# A helical minibinder against a Listeria phage protein

The starting design is a 92-residue minibinder that lays two helices against a largely helical surface of its target, a phage protein from Listeria. The first helix runs the length of the site, and the second returns alongside it.

Target sequence: MKFSVVEMLEIAIDARRLLADEIFRCEGALMSASHPAKIRRLKRKFEQSTKRHSEVQVSIEKLSKIEVELWGDEK

Starting design: DEEEEEEEEEEARIKALILMLIDYLNYLLYLLEEYEEEIEEEEEEEEEEEEEEEEEEFIAELAERRARLERYKAILKQLLNAADAAAEAKEQ

In silico complex, binder last:
Amino acid sequence: MKFSVVEMLEIAIDARRLLADEIFRCEGALMSASHPAKIRRLKRKFEQSTKRHSEVQVSIEKLSKIEVELWGDEK
Amino acid sequence: DEEEEEEEEEEARIKALILMLIDYLNYLLYLLEEYEEEIEEEEEEEEEEEEEEEEEEFIAELAERRARLERYKAILKQLLNAADAAAEAKEQ
Repeated sequence: MKFSVVEMLEIAIDARRLLADEIFRCEGALMSASHPAKIRRLKRKFEQSTKRHSEVQVSIEKLSKIEVELWGDEK
Repeated sequence: DEEEEEEEEEEARIKALILMLIDYLNYLLYLLEEYEEEIEEEEEEEEEEEEEEEEEEFIAELAERRARLERYKAILKQLLNAADAAAEAKEQ
């Protein structure tokens, strides 16, 4: 189980980074978009990615606590 | 039997986190599908031939991200299967 938590944490951190990249792209694209349909799609992606980013951050925090409990006697 | 309940709760938390991570990866794959479709549509063949190299680099990046996300899903599914197999062994 210890190795599983480390792999899960690495995956979650990469997913968080990719979600942050998507949020940044949506913000940049919205500043120059003028077509109503494109603006609607960009706002939807922005809102969904922001929500997922917050959720994965919570998952990372939970995984980090489990990892610390499993390795707490390595001082 | 408190020790057994604590172990079962910890395993359930880990399985829930695995399923949540798979859900995050599925969302990211969905986003990639939308970007790939937008590129193929090339909604307007406006004269953007001069930026062909930039588009090819973006397409290559999307393909690399897809491959990485699929590897992550495979790893998580293997971990989930292993957790289920361990739980079944205990019940026997």

All structures and outcomes here are computed, and none has been tested in the laboratory. Each round makes one change to the incumbent, the best design so far. Residues belong to the binder unless they are called the target's.

## The central face and its flanks

For binding to the target, is Y72→F an upgrade or a downgrade? A large predicted downgrade. On the second helix, Y72 rests against the target's I11 and D14 and hydrogen-bonds to that aspartate. Phenylalanine keeps the packing but lacks the hydroxyl, which suggests that the bond matters. Farther away, Y35 also loses its hold on target E22.

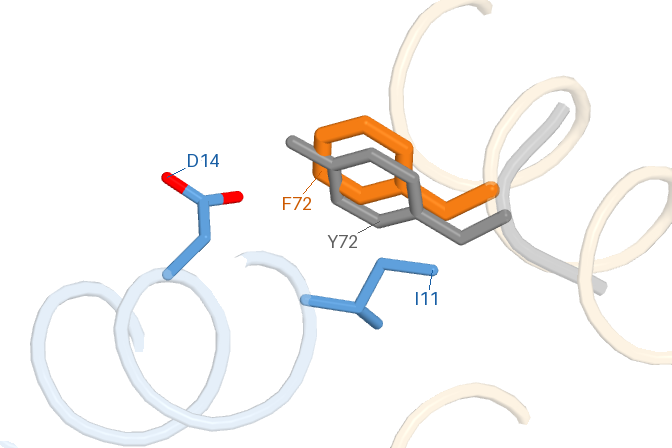
Y72→F beside target I11 and D14, with the old side chain gray, the new one orange and target residues blue. Each close-up shows one of several predicted models, with close polar atoms joined by dashes; only those that persist from model to model count as bonds in the text.

Does the L21→I variant bind more tightly than the incumbent? No, about as tightly, by prediction. Either isomer on the first helix fits against the target's M8 and A12, so this nonpolar patch seems to accept both shapes. Y27 loses a hydrogen bond to the backbone of target S49 at no evident cost. Leucine stays.

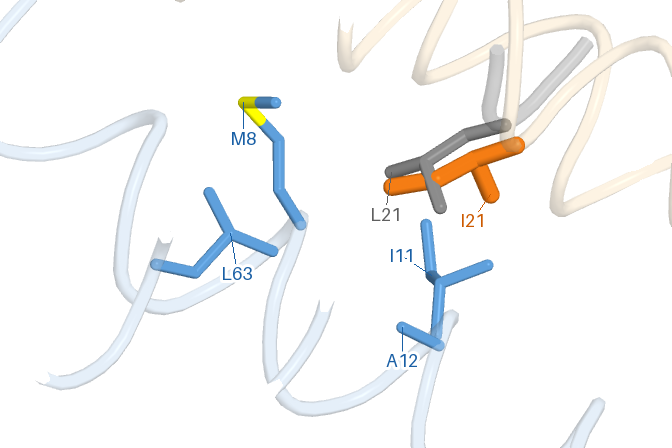
L21→I among target M8, I11, A12 and L63.

Does L28→K retain, exceed or fall short of the incumbent's binding? It is predicted to fall far short. L28 sits on the target's A15, L18 and L19, and with lysine the complex cannot be placed reliably. Burying a charge among these nonpolar side chains is the likely problem.

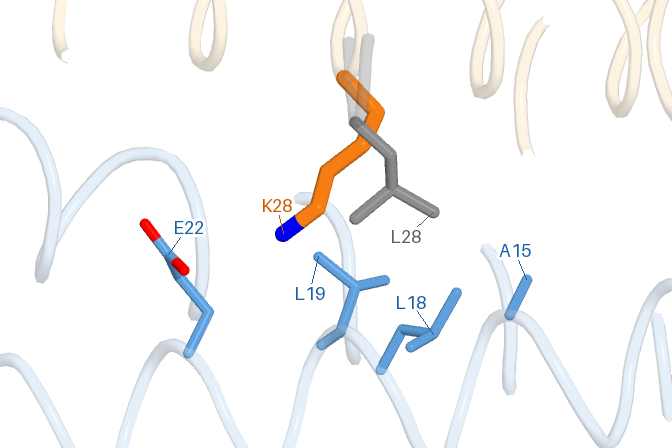
L28→K with target A15, L18, L19 and E22.

Is R68→W positive, negative or null for affinity? Negative, the prediction says. R68 reaches from the second helix to form a salt bridge with target D14, despite lying near the like charge of target R17. Tryptophan finds no lasting contact, so losing the bridge apparently outweighs any relief from repulsion.

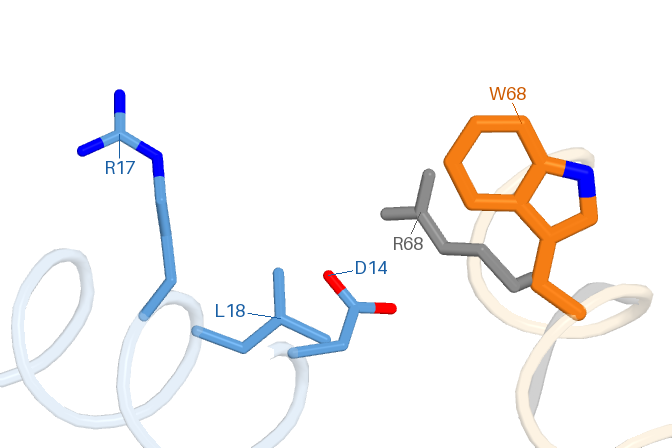
R68→W near target D14, R17 and L18.

Relative to the incumbent, is the Y27→E variant a tighter or a looser binder? Much looser, as computed. Y27 lies among the target's L19, Q48, S49 and R52, hydrogen-bonding to both the side chain and backbone of the serine. With glutamate, the binder's placement becomes uncertain. A small, charged group is probably a poor substitute for the broad ring and its hydroxyl.

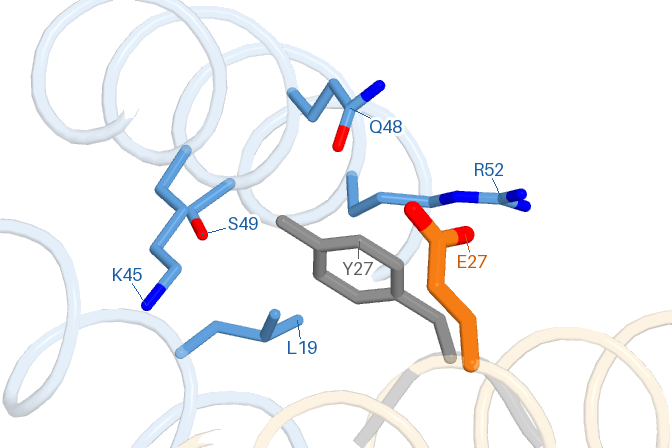
Y27→E, overlaid on the earlier design's pose, with target L19, K45, Q48, S49 and R52.

Is L17→Y an upgrade? No, a predicted downgrade. Tyrosine meets the same target residues as leucine, S59, K62 and L63, and Y24 even gains contact with target R52. The contacts do not explain the loss.

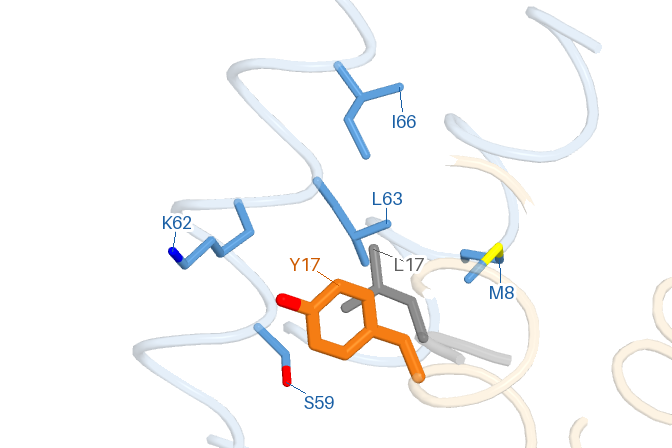
L17→Y beside target M8, S59, K62, L63 and I66.

## Along the edges of the first helix

Is M20→L an upgrade or a downgrade for binding? Neither; it is modelled as a sideways move. Methionine and leucine each just graze target S59, so little seems to be at stake in the exchange. The starting design remains the incumbent.

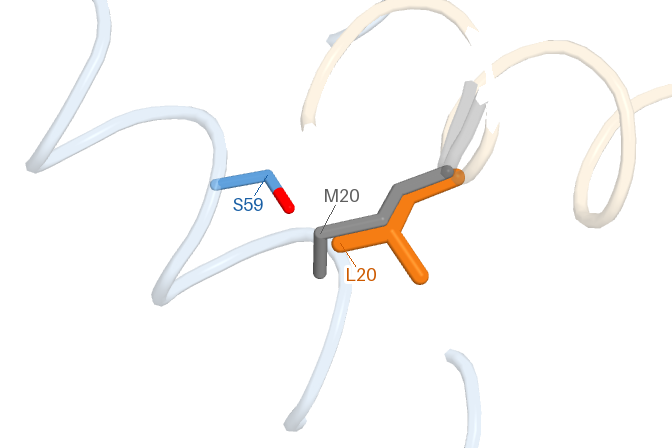
M20→L next to target S59.

Does D23→E make the binder hold more tightly? No, the expected affinity is about the same. Glutamate is one carbon longer than aspartate but forms the same salt bridge with target R52, whose flexible side chain can presumably accommodate either length. D23 stays.

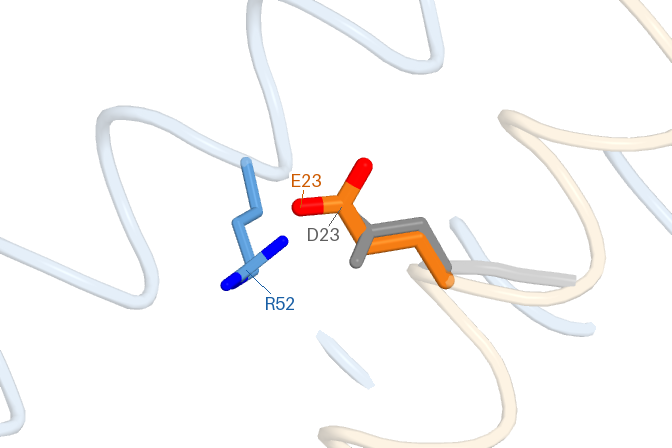
D23→E next to target R52.

Does the Y35→D variant retain the incumbent's binding? No, it falls short in the prediction. Y35 leans on target E22 and hydrogen-bonds to it, whereas aspartate makes no consistent contact. It is probably too short, and its negative charge is ill suited to approaching a glutamate.

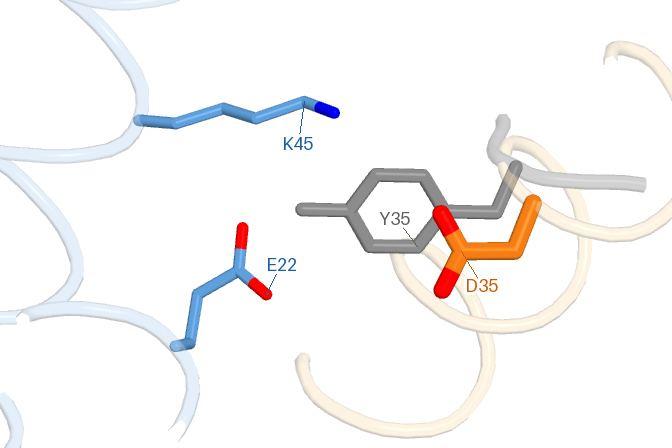
Y35→D with target E22 and K45.

How does I14→L rate for predicted affinity? Null, most likely. Isoleucine touches the target's M1 and M8, while leucine turns to the target's V5 and I66. One set of nonpolar contacts appears to replace another of similar worth, and the change is not kept.

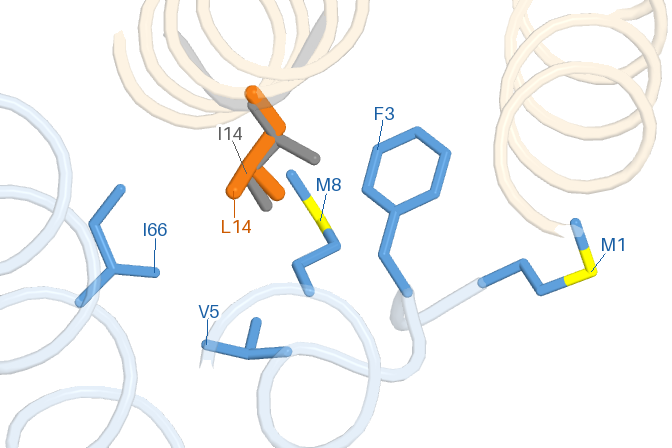
I14→L among target M1, F3, V5, M8 and I66.

## The second helix and its surroundings

Does L76→F give a tighter or a looser binder? A far looser one, by prediction. L76 presses against target I11 from the second helix, and the phenylalanine variant settles into no dependable arrangement. The larger, rigid ring may not fit the available space.

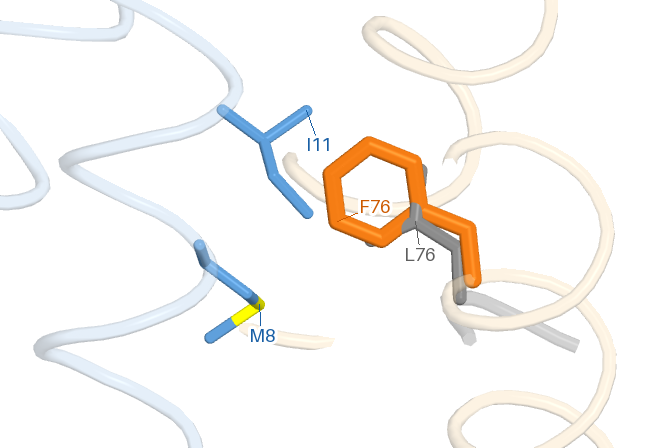
L76→F beside target M8 and I11.

Is L79→V an upgrade? No, it computes as a downgrade. One turn farther along the helix, leucine and valine both contact target S4, so the contacts leave the result unexplained. Valine's shorter reach or weaker preference for helices could contribute.

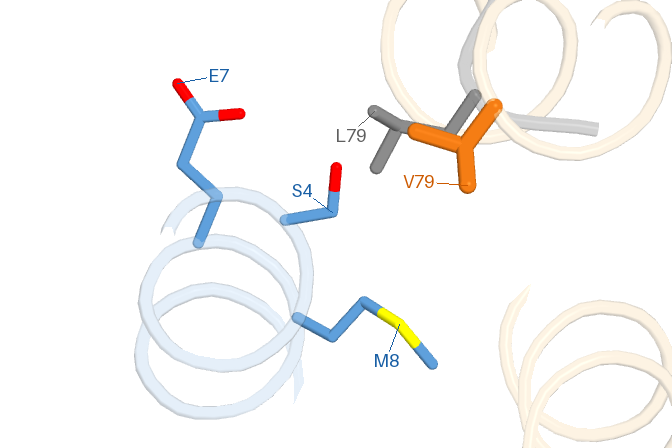
L79→V near target S4, E7 and M8.

For binding, is L32→Y an upgrade or a downgrade? A predicted upgrade, and this variant becomes the incumbent. L32, on the first helix, has no persistent contact with the target, and tyrosine only brushes target L18. So faint a touch hardly explains the gain, though the ring might shelter the edge of the nonpolar patch or steady the binder's own helices.

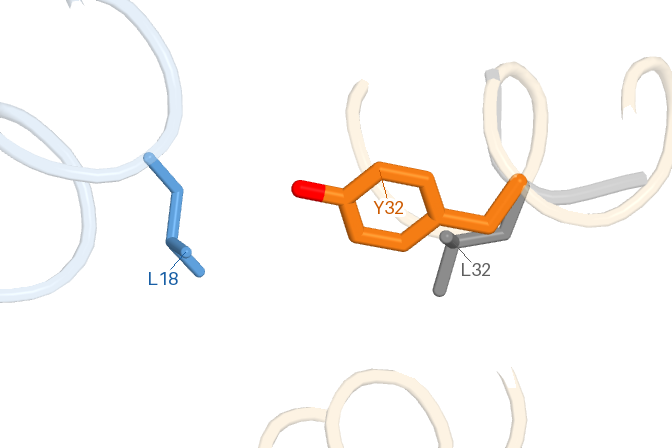
L32→Y next to target L18.

With Y32 in place, does A82→G tighten binding? No, it is predicted to loosen it. Neither residue, late in the second helix, keeps contact with the target, and the only gain is I14 meeting target M1. Glycine tends to destabilize helices, so the cost may arise within the binder.

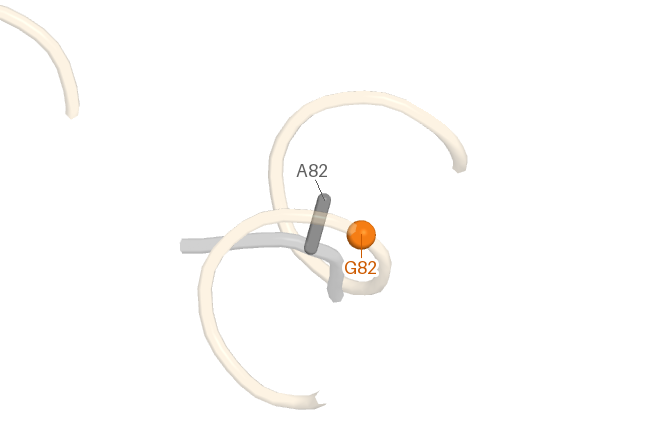
A82→G, with no target residue close enough to draw.

## The rim of the interface

Does L31→F match, exceed or fall short of the incumbent? Its modelled binding falls short. L31 lies against the target's E22 and K45, and phenylalanine keeps only the lysine. Y35 also loses its packing against target E22, as does L79 against target M8. The ring seems to shift the fit, and new contacts, an E42 salt bridge to target K38 and L69 against target L18, do not compensate.

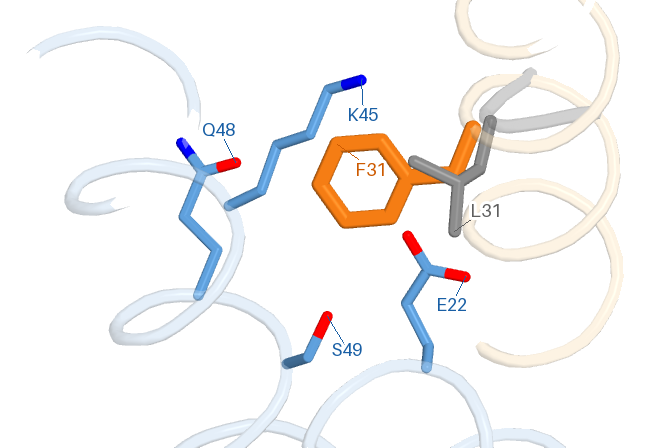
L31→F with target E22, K45, Q48 and S49.

Is E38→D positive, negative or null for computed affinity? Most likely null. E38 forms salt bridges with the target's R41 and K45, while the shorter aspartate reaches only the arginine. L79 also slips away from target M8. E34 still pairs with target K45, which may explain the tolerance. E38 stays.

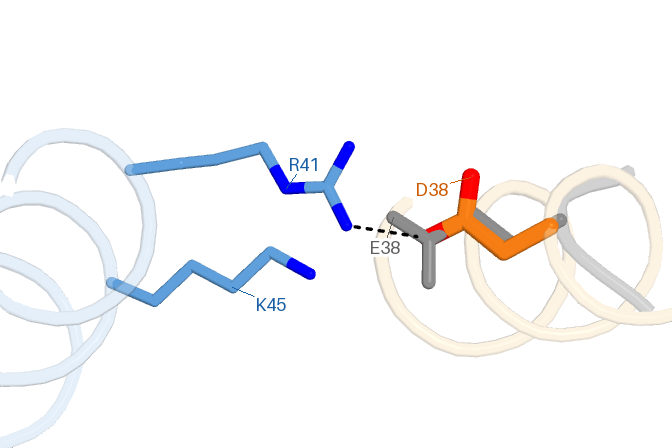
E38→D beside target R41 and K45.

Is the L79→A variant tighter or looser than the incumbent? Looser, according to the prediction. In this incumbent L79 contacts the target's S4 and M8, but alanine scarcely reaches the serine. New contacts from I14 to target M1 and I75 to target E7 do not rescue it. Together with the valine result, this suggests that the position needs leucine's reach.

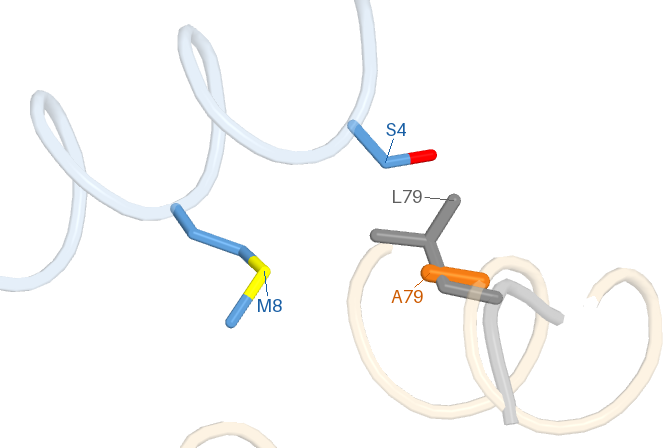
L79→A near target S4 and M8.

Is Y24→D an upgrade? No, more of a predicted sidegrade. Tyrosine covers the target's E55 and V56 and hydrogen-bonds to target S59 and the backbone of target E55. Aspartate keeps the valine contact and gains a salt bridge with target R52, though it sits near the like charge of target E55. Gains and losses seem to cancel, and Y24 stays.

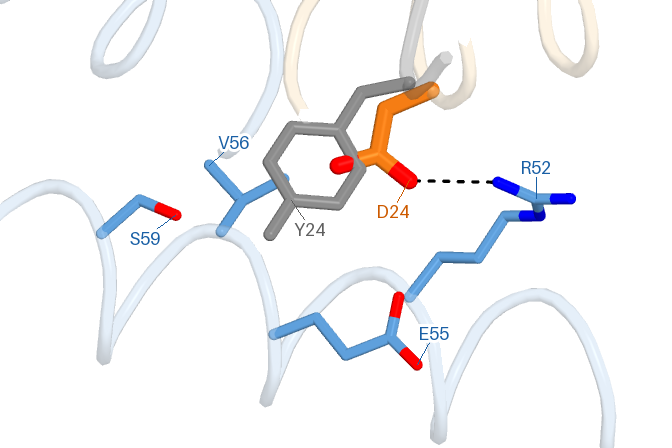
Y24→D among target R52, E55, V56 and S59.

Is E10→R an upgrade or a downgrade for binding? An upgrade, as modelled, and it is kept. Early in the first helix, E10 sits near another negative charge, target E69. Arginine forms a salt bridge there and lays its long side chain against the target's I66 and L70. R13 now also engages the target's I66 and E69, and E11 meets target M1. Turning repulsion into attraction plausibly draws this end of the helix in.

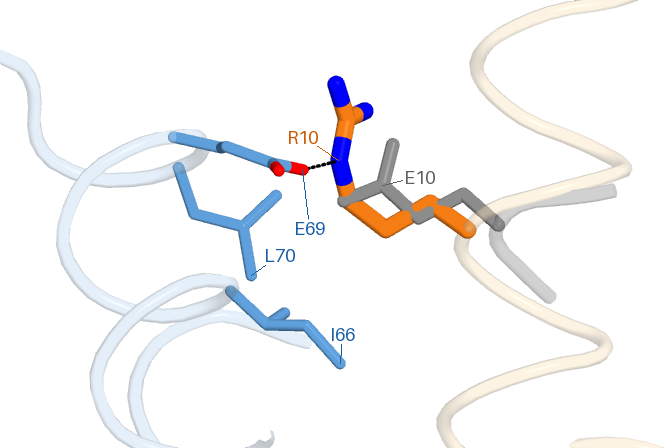
E10→R with target I66, E69 and L70.

## The whole interface

The best design overall carries L32→Y and E10→R. It is predicted to bind far better than the starting design, and its interface is modelled with confidence.

Final design: DEEEEEEEEREARIKALILMLIDYLNYLLYLYEEYEEEIEEEEEEEEEEEEEEEEEEFIAELAERRARLERYKAILKQLLNAADAAAEAKEQ

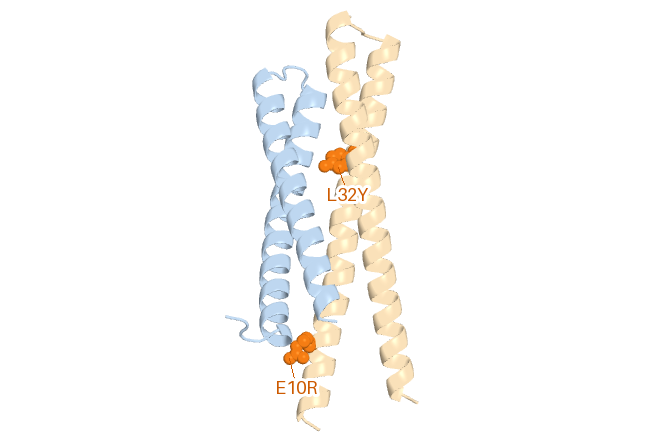
The final complex, with the target pale blue, the binder pale orange and the side chains from L32→Y and E10→R as orange spheres.

What does this target want from a binder? The predictions favor a closely fitted nonpolar center, with L28 on the target's A15, L18 and L19, and L76 on target I11. Leucine is also preferred to the aromatics tried at 17 and 31 and to smaller residues at 79. Around this center, they favor tyrosines that both pack and hydrogen-bond: Y27 with target S49, Y35 with target E22 and Y72 with target D14. Tyrosine also helps at 32, for less clear reasons.

At the rim, the predictions favor complementary charges, especially R10 facing target E69 and R68 facing target D14. Either acid serves at 23 and 38, similar nonpolar residues are interchangeable at 14, 20 and 21, and 24 tolerates aspartate. They argue against lysine at 28, acids at 27 or 35, a bulky ring at 76, glycine at 82 and removing the hydroxyl of Y72.